Designing a minibinder against a vertebrate C2orf69 homolog

The target is a vertebrate protein of the UPF0565 family, C2orf69 homolog isoform X1, or possibly one domain of it. Its site is built mostly from loops, with contributions from nearby helices and strands.

Target sequence: MAAWVHGFLWLTSHCCCRQTMWCGSGEARVALLRLVGVAGVGACTNDVLVACPVTAESPLRHVVYFPGDIQGYRDEMAASPDSARWQRWSLEETACLLARRFPGRCVWLVRASRMHLHKFSCYDNFVPSNMFGAPEHASGRTAFSHLHRLLSNARAELLGATRDGSEAGDWHSTASGPSGAPPTTDGSRDETSGPVVGEDARSAPELSNVDSVALLRSEEFFSRPRTVTLVGFSKGCVVLNQLLYELAAAQGDATLAPVVGAVRDMYWLDGGHSGGRDTWVTCSDALRQLHTAGVDVRVHVTPYQVCDPMRAWIGKEQRKFISVLQEFGATVTEQIHFEKEASSLENHFRILENF

The starting binder has 88 residues and meets the site with two helices: VRDDDDDEEYRILEELKYIVDEFIIYLEFKIEALEDQLKRERENGDNGDDNDDEIKFLEMMIKIAKELKKFLKKLFRMLKREIERRRR

Predicted complex (target, then binder):
């Protein structure tokens, strides 16, 4: 049963190419790997882009990121006039930003399973959503189960790919590398030129020896307390919000309670979506469960979301989210970025560089 | 006290308000893309290329999109006011 059809990546075991892309320089380098169609609950799949740092320490820490609208793979964004302007915040560039923000951590970008009109990230696998990806939150959803299975399977697929790192002949060439991986020892912005596929083709066998991959072999995802940071940006915050509604059930579940315990902190970066409500969690019961779980809450916003007179509910709900958690005595930090600048979509994205 | 007909009317108005808000966001992204494309076409025209028709088309599309966004914002406010009026 050879699966040589065009949709070969539907076969669950072979979505990670031998192409390794690098960002950063010297010891701050990370390898980027695209895992296509990673299985979660039921028949649900998501693409996962992984950044594997060269240097890491035990216990291995993880950042799990949920993109906003527009964000896609660099080549997909470049091919559309609607997204080409925003290539600086492609999934690959965002993975590099997160790797610099969280040094020594594996970064797992979980792509939404549906991009409506090539613009709207729709997280249907985590929370039932309308046509444009606005969520219908409820405590009885399966977002925690999907997160658990998805990242456990992503880890397994990554490790399977590095075990097969002795791939066919092109990877065993003794020729010196092309210009794609110059040695540098500073963390300069030169890595902003982005990953180059052909320049890193010979580094796949070495990937199996970087610290982060070695640690991944010995540490199951979610196996250690307080090793996971969750980051939602814009539309991606709907996933974080859904997880809050599920906390009580997850803490009572033998499989999911360790997943909750693994979360150290959660970052809401400029959360917002249409609909006039339910952009921030304001339910006291859900926020009490967040406080009880001991998760550090990090809130970062810009005027684009919290100062829009047309969408006044966003700022109002964000203030309520903060005030309720503070009344419980929860650890909450808040920053308003670009507060003295005019509201803009560009400053909305720039939060990814400034938080 | 509201009856069943009042509940259905509120649901319809809320759904319309929601849809209108989503199209405002869609137009916001589209206007940004069109303005960026126009900037690039003007730079090409400065280099001697004959692309006046493309520039005129992009200018027209931006104008239409901005006027549509303006109309949708008015509609959104109307829906919001009607929803509040019926709750009283």
């Amino acid at each position: 049963m050879a699966a040589w059809v065009h949709g070969f990546l539907w076969l669950t075991s072979h979505c990670c190419c031998r192409q390794t892309m690098w960002c950063g320089s010297g010891e701050a380098r990370v390898a980027l790997l695209r895992l296509v169609g990673v299985a979660g609950v039921g028949a649900c799949t998501n693409d996962v882009l992984v950044a594997c740092p060269v240097t890491a320490e035990s216990p291995l820490r993880h950042v799990v990121y949920f993109p906003g609208d527009i964000q896609g793979y660099r080549d997909e964004m470049a091919a559309s006039p609607d997204s080409a302007r925003w290539q600086r915040w492609s999934l690959e560039e965002t993975a590099c930003l997160l790797a610099r923000r969280f040094p020594g951590r594996c970064v797992w970008l979980v792509r939404a399973s549906r991009m409506h009109l090539h613009k709207f990230s729709c997280y249907d696998n985590f929370v039932p959503s309308n046509m444009f990806g606005a969520p219908e939150h409820a405590s009885g959803r399966t977002a925690f189960s999907h997160l658990h299975r998805l990242l456990s399977n992503a880890r397994a697929e990554l490790l399977g790919a590095t075990r097969d790192g002795s791939e066919a002949g092109d990877w065993h060439s003794t020729a010196s590398g092309p210009s794609g991986a110059p040695p540098t020892t500073d963390g300069s912005r030169d890595e902003t030129s982005g990953p180059v596929v052909g320049e890193d083709a010979r580094s796949a066998p070495e990937l199996s020896n970087v610290d982060s991959v070695a640690l991944l072999r010995s540490e199951e995802f979610f196996s250690r307390p307080r090793t996971v940071t969750l980051v939602g940006f814009s539309k991606g915050c709907v996933v974080l919000n859904q997880l809050l509604y599920e906390l009580a059930a997850a803490q009572g579940d033998a499989t999911l309670a360790p997943v909750v315990g693994a979360v150290r902190d959660m970052y809401w970066l400029d959360g917002g979506h249409s609909g006039g409500r339910d952009t921030w969690v304001t339910c006291s019961d859900a926020l009490r469960q967040l406080h009880t779980a001991g998760v550090d809450v990090r809130v970062h916003v810009t005027p684009y979301q919290v100062c829009d007179p047309m969408r006044a509910w966003i700022g109002k709900e964000q203030r309520k989210f903060i005030s309720v958690l503070q009344e419980f005595g929860a650890t909450v930090t808040e920053q308003i970025h670009f507060e003295k600048e005019a509201s803009s979509l560009e400053n909305h994205f720039r939060i990814l560089e400034n938080f | 006290v509201r009856d069943d007909d009042d509940d259905e009317e509120y649901r319809i108005l809320e759904e319309l308000k929601y849809i209108v808000d989503e199209f405002i966001i869609y137009l916001e992204f589209k206007i940004e893309a069109l303005e960026d494309q126009l900037k690039r076409e003007r730079e090409n025209g400065d280099n001697g290329d004959d692309n006046d028709d493309e520039i005129k088309f992009l200018e027209m599309m931006i104008k239409i999109a901005k006027e549509l966004k303006k109309f949708l914002k008015k509609l959104f406010r109307m829906l919001k006011r009607e929803i509040e009026r019926r709750r009283r």

The structures and effects described here come from a computational model and have not been checked by experiment. Each mutant is built on, and compared with, the best design so far, called the baseline. Substitutions and numbered positions always belong to the binder.

1. Problem: What do K to H at position 17 and Y to I at position 18 do in the first helix? Solution: Predicted binding is about the same, so the baseline stays. Position 17 only grazes the target with either residue. The binder's Y18 hydrogen-bonds to target N130 and lies against A134, S274 and G275, while isoleucine keeps only G275. The contacts do not explain why this loss costs so little.

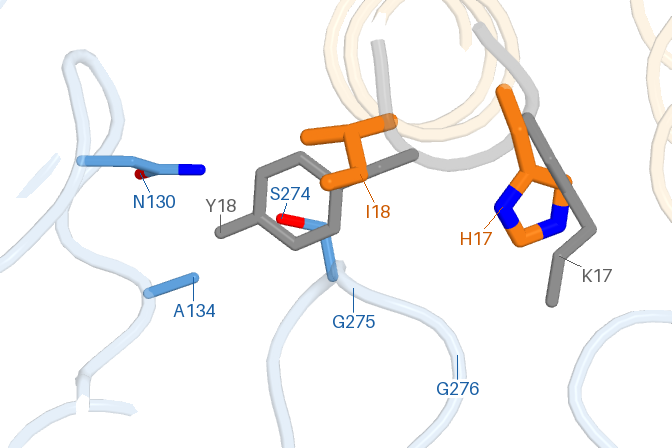
Substitutions at positions 17 and 18 near target N130, A134, S274 and G275, with old side chains gray, new ones orange and target residues blue. In every panel, a dashed line is a polar contact in that particular model; the text follows the consensus of the predictions, so the two can differ.

2. Problem: How does F to Y at position 23 fare? Solution: The modelled interaction is essentially unchanged, and the baseline stands. Phenylalanine has no lasting contact with the target, whereas tyrosine reaches its F132. An extra contact need not bring a gain.

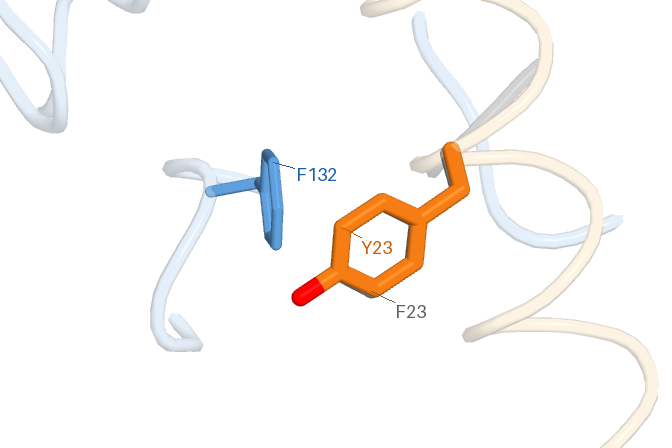
F to Y at position 23, beside target F132.

3. Problem: What follows from F to L at position 76 and R to N at position 77, in the second helix? Solution: Predicted binding is far weaker, and the mutant is dropped. The model can no longer place the binder reliably. Its F76 normally rests against target M310 and W313, while its R77 only brushes M310. That makes the lost ring the likelier cause, though the pair cannot be separated here.

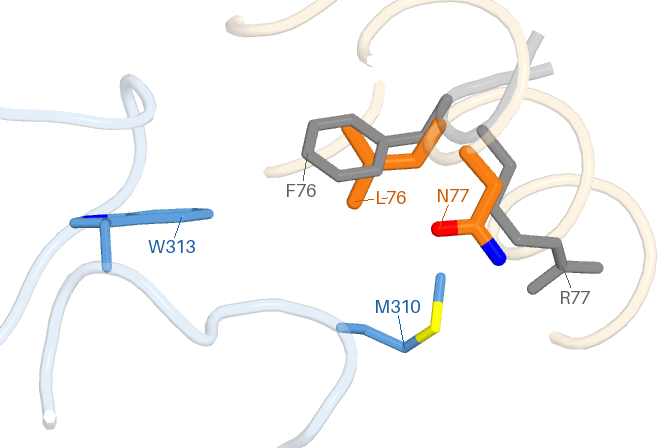
Substitutions at positions 76 and 77, with target M310 and W313.

4. Problem: What about E to K at position 14 with I to P at position 24? Solution: The pair is expected to reduce affinity sharply and is discarded. Again no dependable binding pose emerges. Lysine replaces a salt-bridge partner of target R277 with a like charge. Position 24 makes little contact, but proline lacks the backbone hydrogen that a helix needs. Either could be responsible.

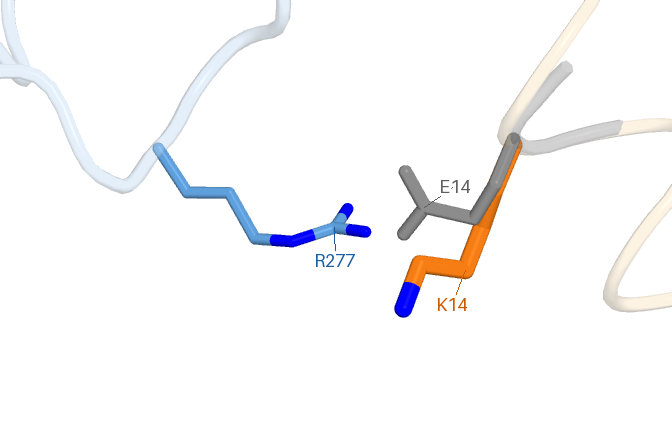
E to K at position 14 near target R277, with the mutant laid onto the earlier design's pose.

5. Problem: What is the effect of I to T at position 25? Solution: The modelled interaction gets stronger, and this becomes the baseline. Isoleucine sits against target F120 and R311. Threonine keeps the F120 contact and hydrogen-bonds to S274 and R311, so its mix of methyl and hydroxyl seems to suit this partly polar spot. The gain comes even though the binder's E22 and E28 lose hydrogen bonds to target S274 and Y304, respectively.

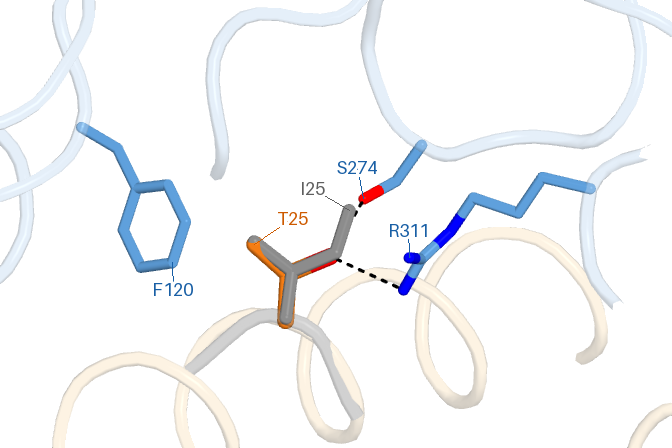
I to T at position 25, among target F120, S274 and R311.

6. Problem: How do E to L at position 22 and F to I at position 29 play out? Solution: Together they are expected to enhance affinity, and both join the baseline. Leucine keeps glutamate's contacts with target F132 and S274 and adds F120, plausibly a better match for those aromatic rings than a charge. Isoleucine retains target I70, K119 and F120, trading D69 and L345 for D82. The binder's K17 and Y18 also gain hydrogen bonds to the target backbone, while its T25 loses the bond to S274. Neither substitution can take sole credit.

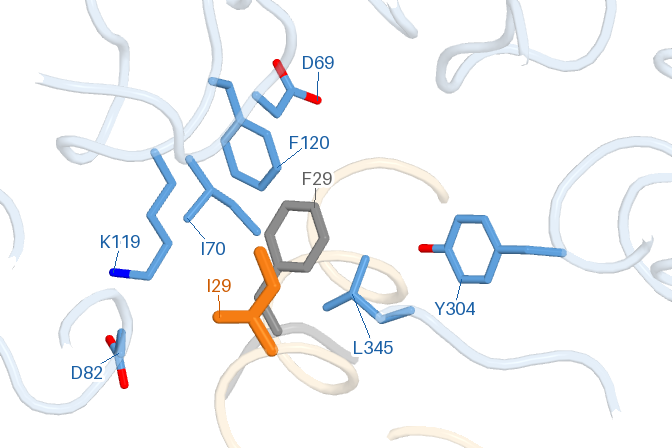
F to I at position 29, with target I70, D82, K119, F120 and L345.

7. Problem: What happens with Y to F at position 18 and D to N at position 36? Solution: Predicted binding is much weaker, so neither is kept. Phenylalanine still lies along the target's loops but has no hydroxyl to bond to the G133 backbone. Asparagine still touches target R85 but cannot form aspartate's salt bridge. Both keep their shape and give up a polar interaction, and either loss may matter.

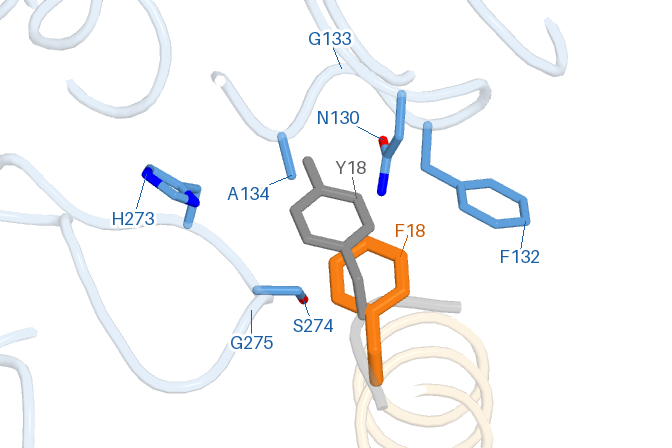
Y to F at position 18, beside target F132, G133, A134, S274 and G275.

8. Problem: Where do K to L at position 17 and Y to H at position 18 lead? Solution: The modelled interaction gets weaker, and the baseline holds. Leucine loses lysine's hydrogen bond to the backbone of target G275. Histidine bonds to target N130 and S274 in place of G133. These new bonds apparently do not make up for the pair's losses.

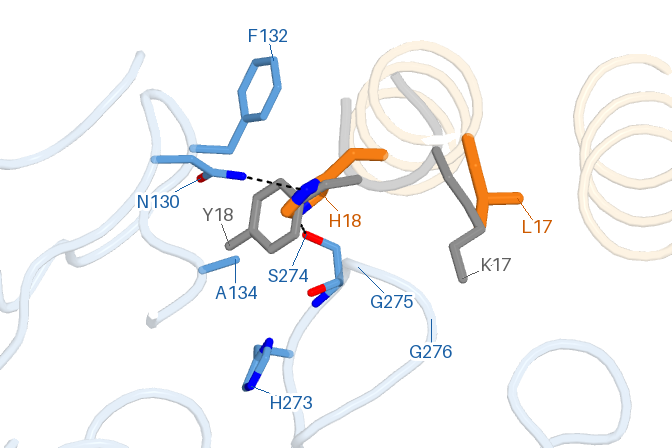
Substitutions at positions 17 and 18, near target N130, F132, S274 and G275.

9. Problem: What does M do in place of F at position 76? Solution: This single substitution is expected to reduce affinity greatly and is rejected. Methionine keeps the contact with target M310 but loses W313, and in the other helix the binder's Y18 loses its bond to target G133. A flexible hydrophobic chain seems a poor stand-in for a flat ring that may help seat the whole binder.

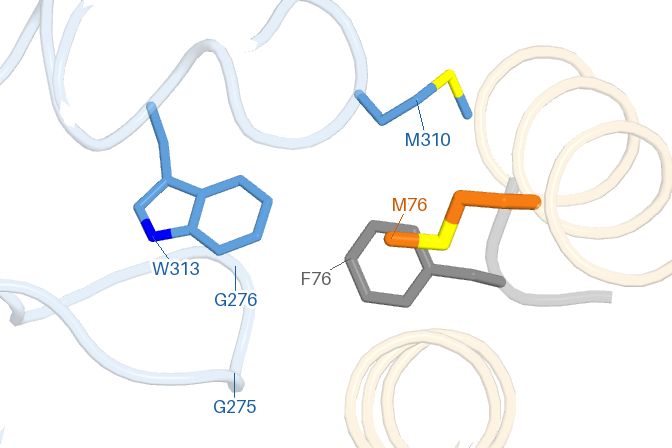
F to M at position 76, with target M310 and W313.

10. Problem: How do I to F at position 29 and F to W at position 76 compare with the baseline? Solution: Predicted binding is weaker, and both are set aside. The restored phenylalanine regains target D69 and L345 but leaves D82. Tryptophan still touches target M310 and W313, yet the binder's Y18 again loses G133. Extra bulk at either position may shift the fit.

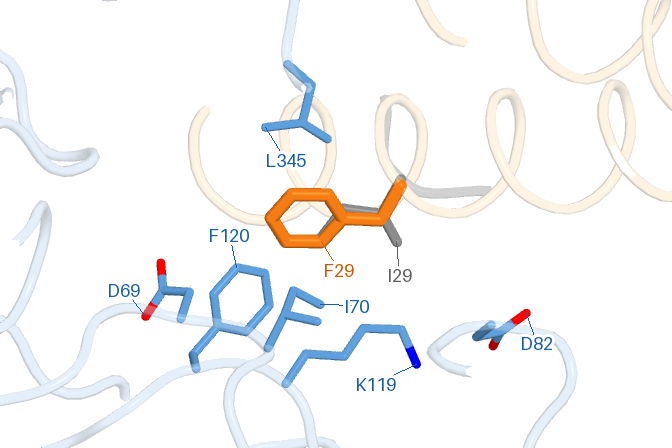
I to F at position 29, among target D69, I70, D82, K119, F120 and L345.

11. Problem: What comes of Y to D at position 10 and E to L at position 32? Solution: Predicted binding is stronger, making this the new baseline. Position 10 has no lasting target contact before or after. Leucine gives up glutamate's salt bridge to target R85 and nestles against R85 and W86, while the binder's E28 trades a salt bridge with target R311 for contact with Y304. Hydrophobic packing at position 32 is a plausible explanation, but position 10 could contribute indirectly.

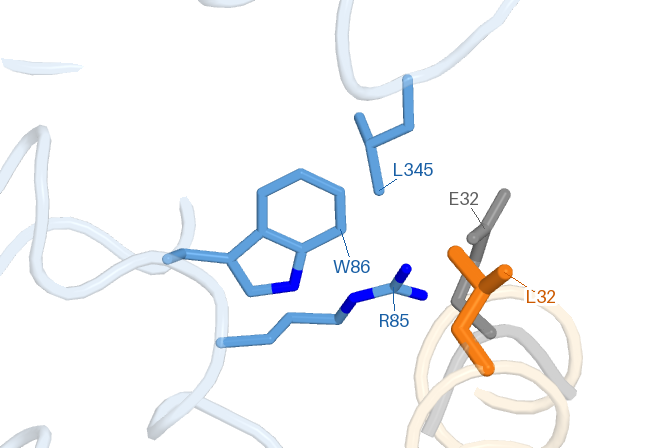
E to L at position 32, with target R85, W86 and L345.

12. Problem: What results from E to M at position 14 and I to L at position 83? Solution: Predicted affinity holds about level, and the baseline is retained. Methionine stays against target R277 without the salt bridge, and neither residue at position 83 engages the target consistently. That salt bridge appears dispensable.

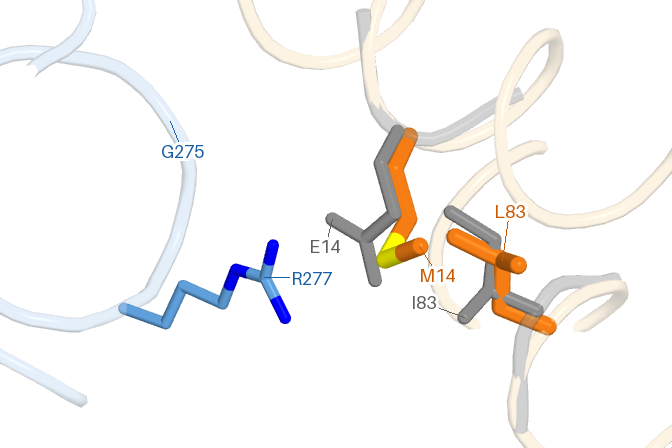
Substitutions at positions 14 and 83, with target G275 and R277.

13. Problem: What does K to E at position 73 change? Solution: The modelled interaction stays much the same, as does the baseline. Both side chains lean against target M310. This uncharged neighbor probably meets their carbon stems and is indifferent to the charge at the tip.

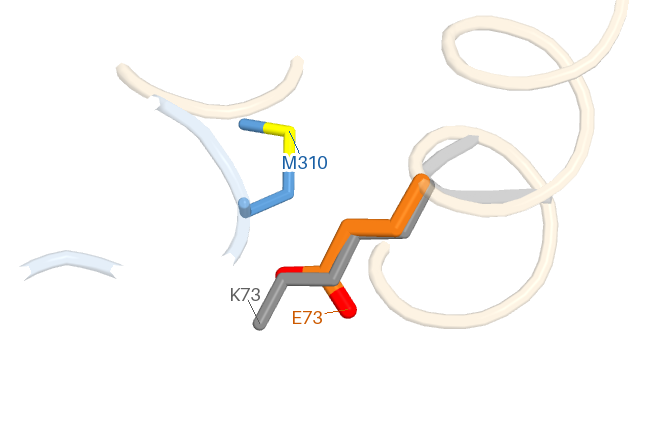
K to E at position 73, beside target M310.

14. Problem: How does E to M at position 14 combine with F to L at position 76? Solution: The combination is expected to reduce affinity and is not adopted. Methionine again touches target R277 without a salt bridge, and leucine reaches target M310 but not W313. Since M14 is tolerated in mutant 12, suspicion falls on position 76.

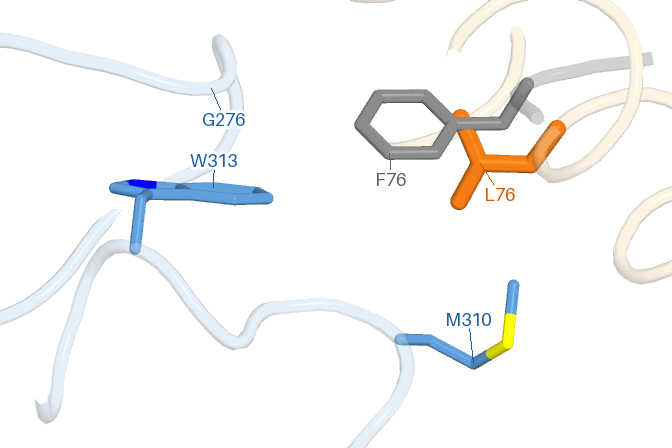
F to L at position 76, near target M310 and W313.

15. Problem: What about E to D at position 15 and D to Y at position 21? Solution: The modelled interaction gets far weaker, leaving the baseline in place. Either acid at position 15 only skims target N130. The binder's D21 forms a salt bridge with target R311 and a hydrogen bond to the G275 backbone. Tyrosine loses both, despite bonding to target D308 and R311, and the binder's K17 and Y18 lose their bonds to G275 and G133. The bulky, neutral ring probably disrupts this polar network.

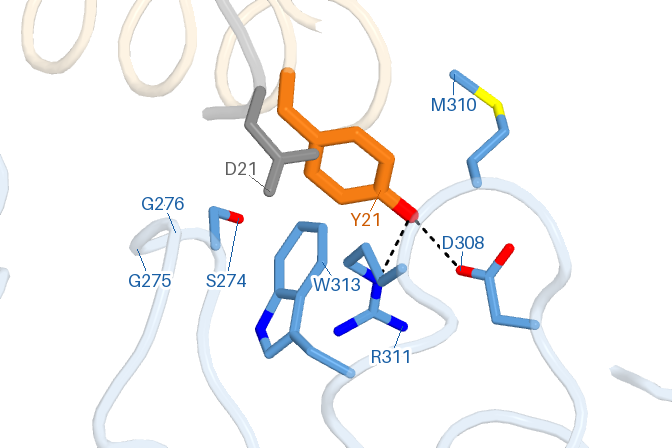
D to Y at position 21, among target S274, G275, D308, M310 and R311.

16. Problem: What is the result of Y to F at position 18 with F to L at position 76? Solution: Predicted binding is far weaker, and the mutant is dropped. Phenylalanine cannot bond to target G133, leucine misses target W313, and the binder's D21 loses its salt bridge to target R311. The fall is steeper than in mutant 14, which also carries L76, suggesting that the tyrosine hydroxyl matters on this baseline.

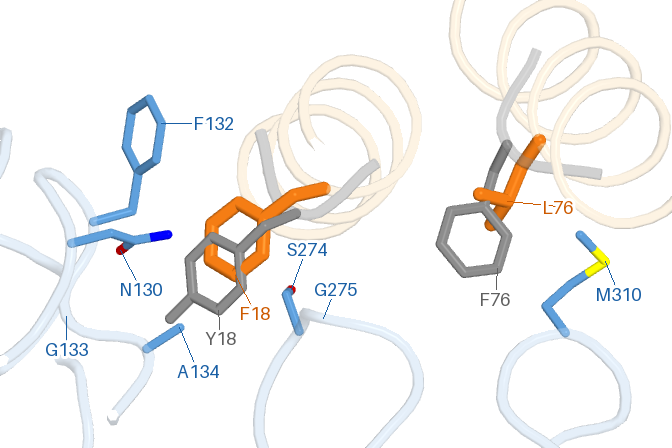
Substitutions at positions 18 and 76, with target F132, G133, S274, G275 and M310.

The best design overall is mutant 11, which carries D10, L22, T25, I29 and L32. Its interface is confidently modelled, and its predicted binding is far stronger than that of the starting binder.

Final sequence: VRDDDDDEEDRILEELKYIVDLFITYLEIKILALEDQLKRERENGDNGDDNDDEIKFLEMMIKIAKELKKFLKKLFRMLKREIERRRR

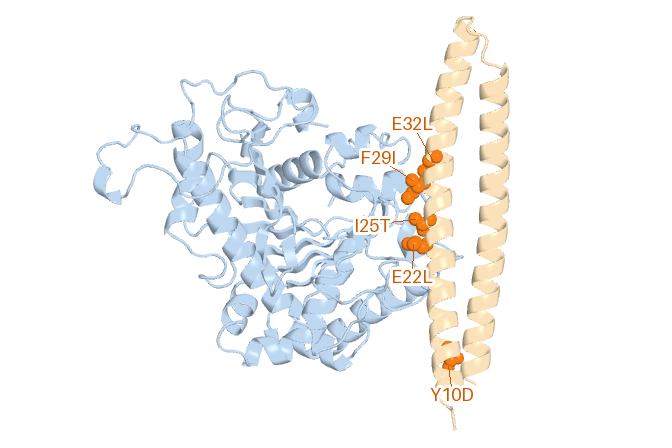
The final complex, with the target pale blue, the binder pale orange and side chains that differ from the start shown as orange spheres.

So what does this target want? The predictions favor phenylalanine at position 76 against target M310 and W313, and a small, partly polar threonine at position 25 between target F120 and R311. Evidence from paired substitutions also supports aspartate at position 21 for target R311 and G275, and tyrosine at position 18 for the G133 backbone, although isoleucine there is tolerated in the starting design. With the same caveat about pairs, aliphatic side chains are favored at position 22 by target F120 and F132, at 29 by I70 and K119, and at 32 by R85 and W86.

Positions 23 and 73 accept the substitutions tried, and position 14 accepts methionine. The predictions argue against methionine or leucine at 76, phenylalanine at 18 and a bulky ring at 21. They also counsel caution with a positive charge at 14, proline within the first helix, and removing K17 or D36 from the improved interface, though none of these is tested alone.